Researcher: The target is a DUF721 domain-containing protein from Cystobacterineae: MNVKNERPQGTETVPPPGCEAAVLFEVIWGSLVDLLGTPATATLIRRSLKLAAQNAPELQGISVSRERFEYRLILPPEWRDGTIGTLDGLRAVARELQPLLQELTGPVVVRRLRGIPEVERCRLFPPEDAS

The starting minibinder is: MKKEKKEEISEELKESLKKNMKKFKELYKKPGDKPEEFFNHIGKNMGKLIKIAEEEEEEEEEE

In silico complex, binder last:
Amino acid sequence: MNVKNERPQGTETVPPPGCEAAVLFEVIWGSLVDLLGTPATATLIRRSLKLAAQNAPELQGISVSRERFEYRLILPPEWRDGTIGTLDGLRAVARELQPLLQELTGPVVVRRLRGIPEVERCRLFPPEDAS
Amino acid sequence: MKKEKKEEISEELKESLKKNMKKFKELYKKPGDKPEEFFNHIGKNMGKLIKIAEEEEEEEEEE
């Protein structure tokens, strides 16, 4: 009887489905590939990672490899197991990615990313003055 | 970075973007989106995007 009304907990130890950092990063990667192609996606993600890593050490271990004719996003295992802080790392990447996309591709790509339900639900690309 | 690799990166990027810009019309089936804005931005900034790609690839190779 009291167990149901004790207190809300657990939201900070296991992120909800759809807000796992690796899943979201791969959703963003795949969406950019669909819109821009893999080479442009890799370029923008590499630059965004470099810029964000200056203030987000949890981004160490993330890379974009180029092997022969393929680019691949490489995520460390802790990005898949709900480690706290990885979502904030992804937000730091998104914060750097957004102005790059707006400058180089205009508002359309950022708007499309914001329209992805997981991206919106997890507030990865919040509108600048929407609140 | 060798000139041949720079040209490879540039051509790879241009070819991929051209393919995706053709597909972009299929992705814009909603009212309010204008693919011409996307095409215009990509065209104006292609040189900058290529330069970023070359810079990031040079850093991966290291000296």

Modeller: All structures and binding outcomes here are predicted, not measured.

Researcher: After changing N to K at position 20 and D to K at position 33, how does the binder compare with the starting baseline?

Modeller: It is predicted to bind worse, so the baseline stays. In the first helix, K20 adds the target's D34 and G37 to contacts with L35 and L36. Loop position 33, however, loses its salt bridges to the target's R111 and R112. A positive charge near those arginines may be unwelcome, though neither change is isolated.

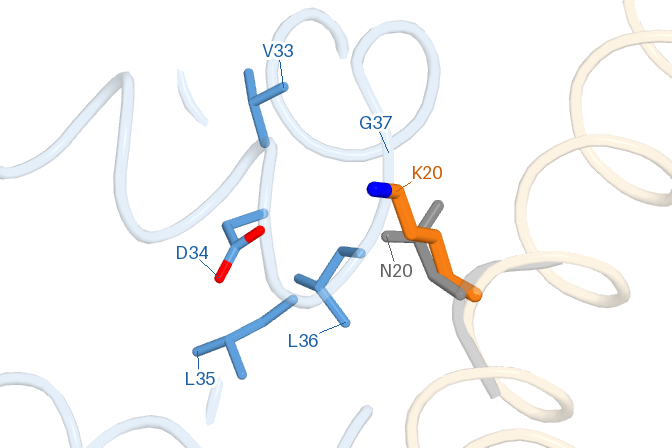
N to K at position 20, with the old side chain gray, the new one orange and target residues V33 to G37 blue. The close-ups each come from a single predicted structure, whose polar contacts are dashed; the text counts only contacts that most of the models share.

Researcher: Will E to M at position 12 and N to H at position 20 let the binder engage more strongly?

Modeller: No, about as strongly in the prediction, and neither is kept. In the first helix, methionine gives up a salt bridge to the target's R66 and a hydrogen bond to Y71 but reaches F69. H20 adds contact with the target's D34 and G37. The gains and losses may cancel.

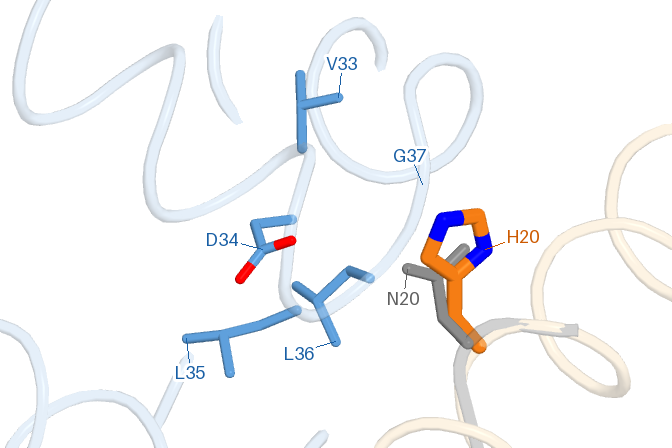
N to H at position 20, beside target residues V33 to G37.

Researcher: Do L to F at position 13 and L to Y at position 17 sacrifice binding strength?

Modeller: Yes, predicted strength falls, so both first-helix leucines stay. F13 still meets the target's P39 and A40, but Y17 loses leucine's hold on L36 and A40. Aromatic rings may be too bulky for this hydrophobic patch.

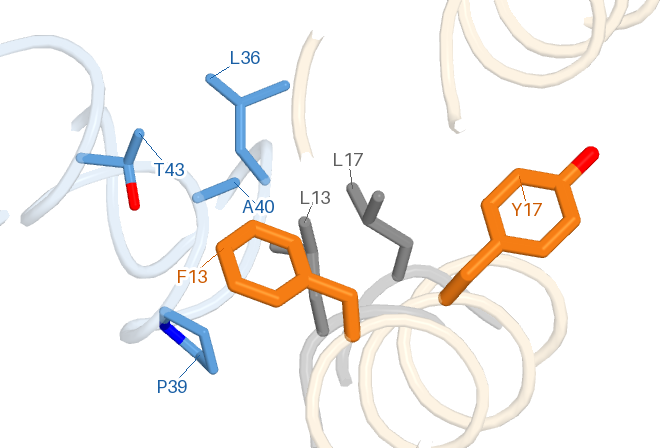
L to F at position 13 and L to Y at position 17, with target residues L36, P39, A40 and T43.

Researcher: Would N to H at position 20 with E to A at position 60 make it bind any differently?

Modeller: Yes, it is predicted to bind more strongly and becomes the baseline. H20 keeps the target's L35 and L36 and adds G37. Late in the second helix, A60 only grazes the target's R46, where glutamate rests against it. The ring's broader packing may help, but H20 also appears in the neutral mutant with M12, so the credit is uncertain.

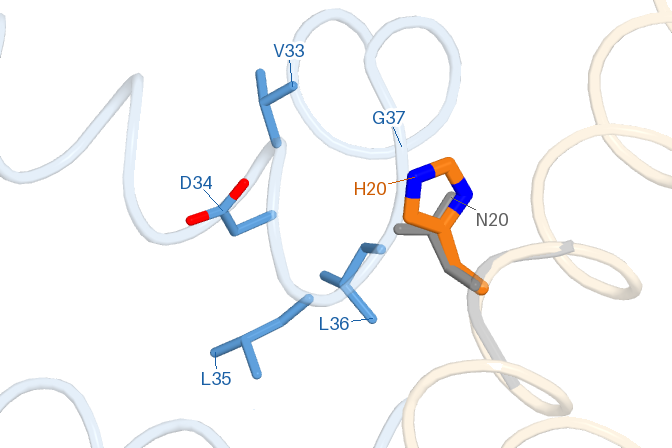
N to H at position 20, with target residues L35, L36 and G37.

Researcher: Following H to Y at position 41 and E to A at position 62, how does binding compare?

Modeller: It is predicted to be better, and both second-helix changes join the baseline. Histidine meets the target's T105 and G106, whereas the larger tyrosine covers E103 through P107. The binder's N45 also gains a hydrogen bond to the backbone of the target's L104. Position 62 has no lasting contact either way, making tyrosine the likelier cause.

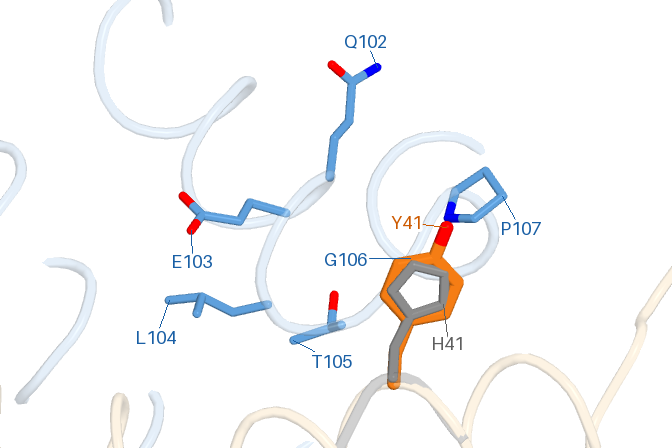
H to Y at position 41, beside target residues Q102 to P107.

Researcher: Will F to K at position 39 and A to G at position 53 strengthen engagement?

Modeller: No, modelled binding is far weaker, and both are dropped. Glycine removes the methyl group that sits against the target's T43 and may loosen the second helix. Neither residue at position 39 steadily touches the target, so any cost there might come through the binder's own fold.

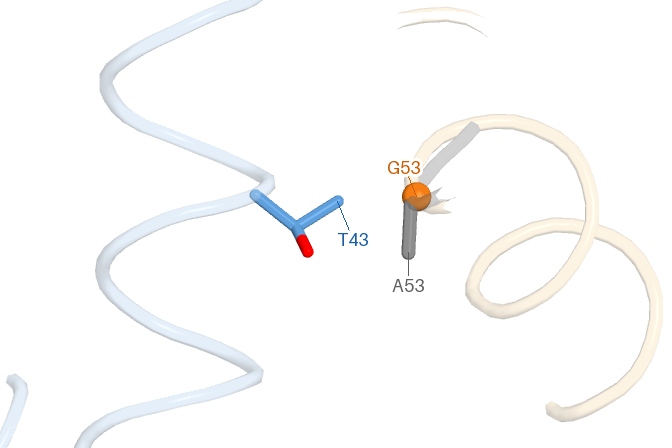
A to G at position 53, with target residue T43.

Researcher: Do I to Q at position 9 and E to W at position 57 cost binding strength?

Modeller: Yes, the predicted loss is large, so the baseline stands. Position 9 stays at the interface's fringe. In the second helix, W57 spreads over target residues including A42, T43, R66 and Y71, but forfeits the salt bridge to R46. A bridge from the binder's K23 to the target's D34 also goes. Lost charge pairing may matter, though the contacts don't readily explain so large a drop.

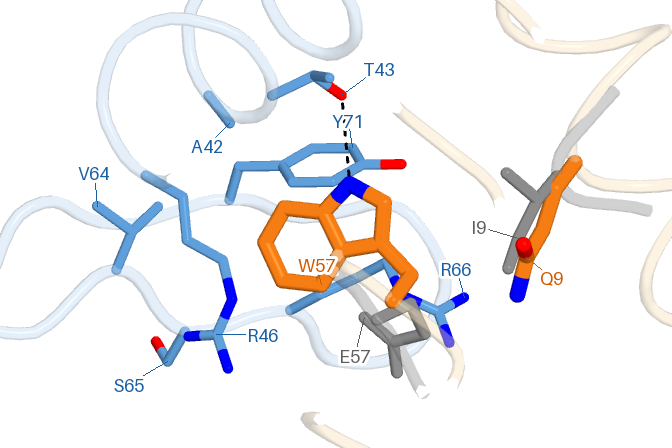
E to W at position 57 and I to Q at position 9, with target residues including T43, R46, R66 and Y71.

Researcher: Would E to M at position 12 with K to Y at position 48 alter binding?

Modeller: Yes, it is expected to weaken, and neither is kept. M12 retains its packing but cannot make glutamate's polar bonds to the target's R66 and Y71. In the second helix, Y48 lies against the target's E103 and L104 without lysine's salt bridge to E103. Packing alone seems a poor substitute here.

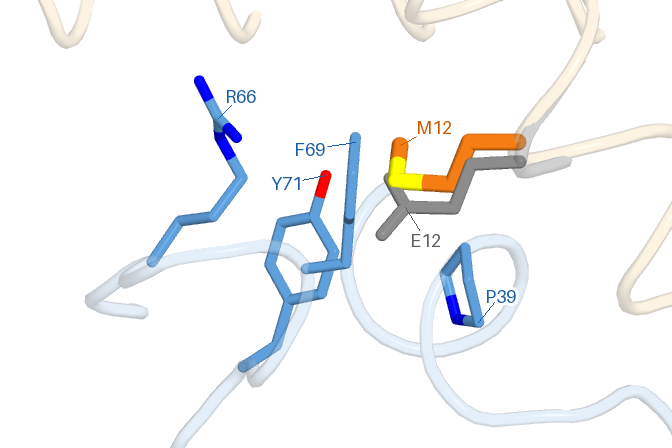
E to M at position 12, with target residues P39, R66, F69 and Y71.

Researcher: With A to G at position 53 and E to F at position 55, how does the mutant compare?

Modeller: It is predicted to bind far worse and is set aside. Glycine again nearly loses the target's T43, while F55 trades a salt bridge to R47 for glancing contact with R47 and K50. Both G53 mutants fare badly, which casts suspicion on glycine without isolating it.

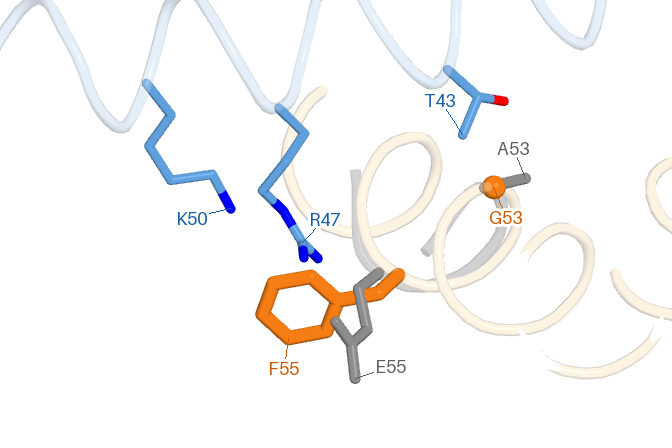
E to F at position 55 and A to G at position 53, with target residues T43, R47 and K50.

Researcher: Will Y to E at position 28 and A to H at position 53 tighten binding?

Modeller: No, computed binding is about level, so the baseline stays. Loop position 28 is marginal either way. H53 hydrogen-bonds to the target's T43 and Y71, so a larger side chain can fit. The binder's E12 loses its bridge to the target's R66, perhaps offsetting that gain.

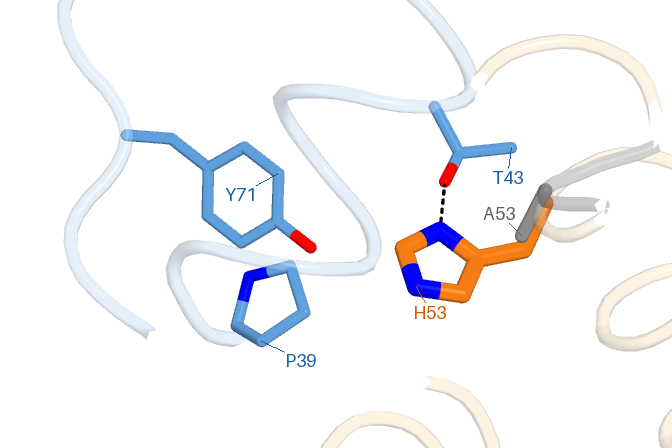
A to H at position 53, with target residues P39, T43 and Y71.

Researcher: Do K to E at position 5 and K to N at position 23 sacrifice strength?

Modeller: Yes, predicted strength drops, and both first-helix lysines stay. E5 removes a positive charge near the target's R66, which ought to help. But N23 loses the bridge to the target's D34, and the binder's E12 parts from the target's Y71. Together those losses may outweigh the relief.

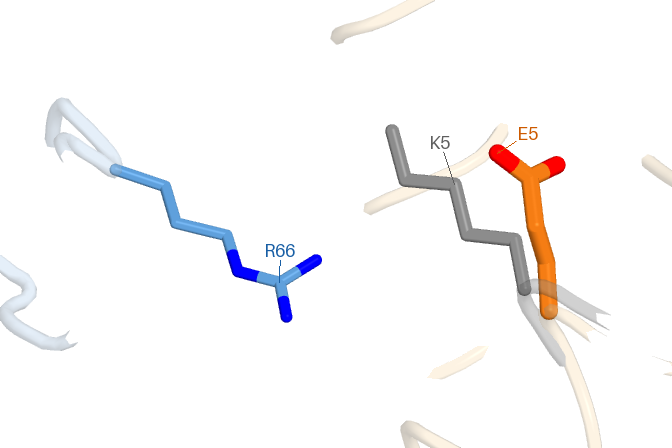
K to E at position 5, with target residue R66.

Researcher: Would D to S at position 33 and E to A at position 59 make a difference?

Modeller: Essentially none is predicted, and neither is adopted. Salt bridges to the target's R112 and K50 disappear, as does the one from the binder's K23, so these look dispensable here. Since serine is tolerated at 33, the earlier K33 mutant probably suffers from charge reversal or from K20.

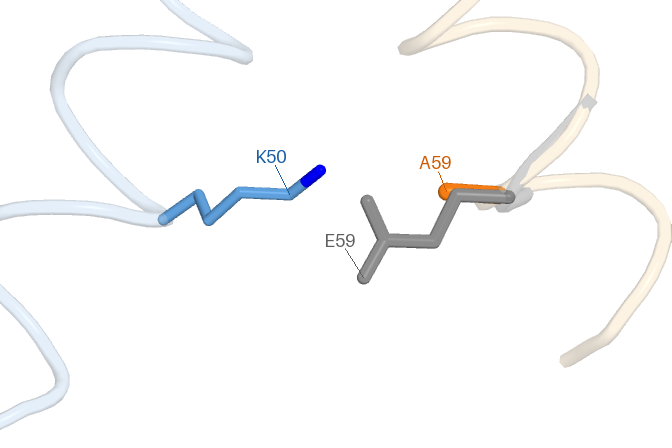
E to A at position 59, with target residue K50.

Researcher: After Y to V at position 28 and L to I at position 49, how does binding compare?

Modeller: It is modelled as comparable, leaving the baseline unchanged. V28 only brushes the target. In the second helix, I49 meets the target's L104 as leucine does, consistent with their similar size and hydrophobicity.

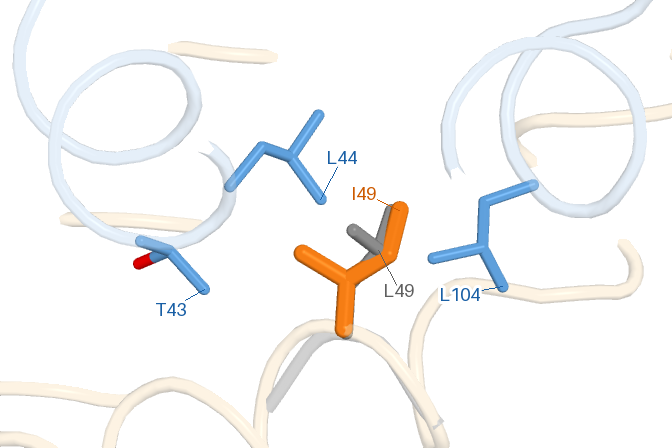
L to I at position 49, with target residues T43, L44 and L104.

Researcher: Will K to L at position 34 and Y to L at position 41 give stronger engagement?

Modeller: No, it is predicted to be weaker, so both are dropped. L34, in the loop, gains contact with the target's R112, but L41 keeps only T105 from the target stretch that tyrosine covers. That suggests the broad ring matters.

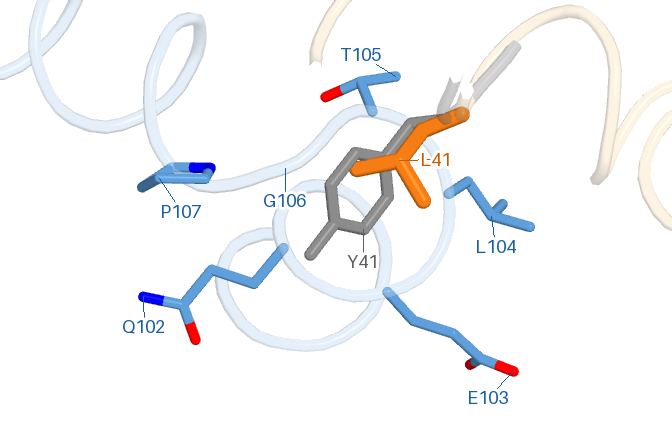
Y to L at position 41, beside target residues Q102 to P107.

Researcher: Do Y to K at position 28 and N to S at position 45 give up strength?

Modeller: No, predicted strength is preserved, though the baseline stays. K28 merely skims the target's R112. S45 loses the hydrogen bond to the target's E103 backbone but keeps the one to L104, so a smaller polar residue seems sufficient.

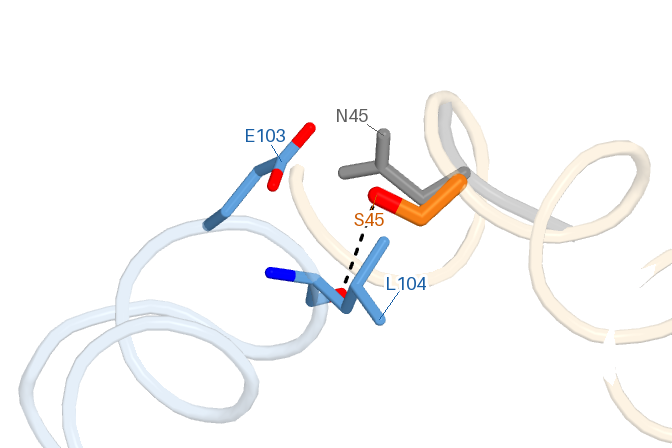
N to S at position 45, with target residues E103 and L104.

Researcher: Would L to V at position 13 and A to I at position 60 leave binding any different?

Modeller: Yes, far weaker in the prediction, and neither is kept. The shorter valine loses the target's A40 and scarcely reaches P39, while I60 gains packing against R46. Leucine's reach probably matters, although both new residues are beta-branched and could also strain their helices.

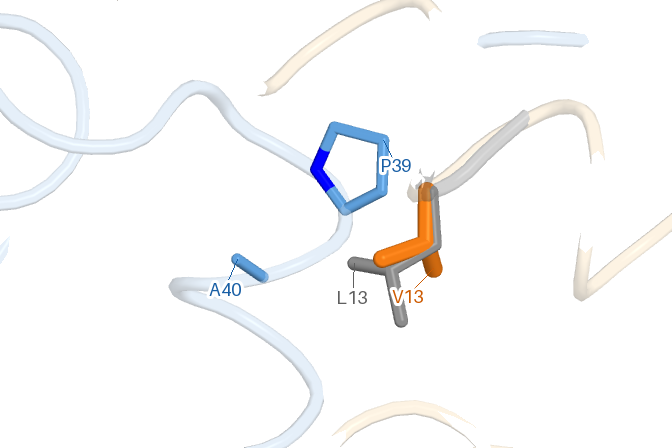
L to V at position 13, with target residues P39 and A40.

Researcher: Which design is best overall?

Modeller: The one carrying H20, Y41, A60 and A62. Its interface is confidently modelled, and it is predicted to bind far better than the start: MKKEKKEEISEELKESLKKHMKKFKELYKKPGDKPEEFFNYIGKNMGKLIKIAEEEEEEAEAE

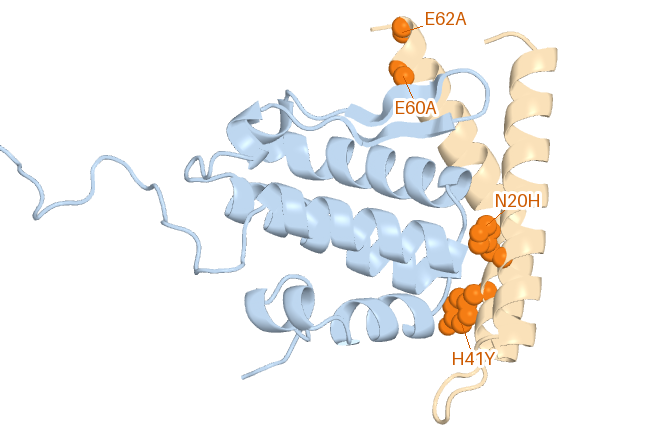
The final complex, with the target pale blue, the binder pale orange and side chains that differ from the start as orange spheres.

Researcher: What does this target want from a binder?

Modeller: As far as paired changes can show, the predictions favor tyrosine at 41 across the target's E103 to P107, histidine at 20 against L35 to G37, and leucines at 13 and 17 on the patch formed by L36, P39 and A40. They also favor keeping the binder's E12, E55 and E57 opposite the target's arginines, and K48 opposite its E103. Binder position 45 suits a small hydrogen-bonding residue, 49 takes leucine or isoleucine, and 53 takes alanine or histidine, while 28 is permissive. The predictions argue against glycine at 53, lysine at 33, resizing the first-helix leucines, and trading salt bridges at 48, 55 or 57 for aromatic bulk.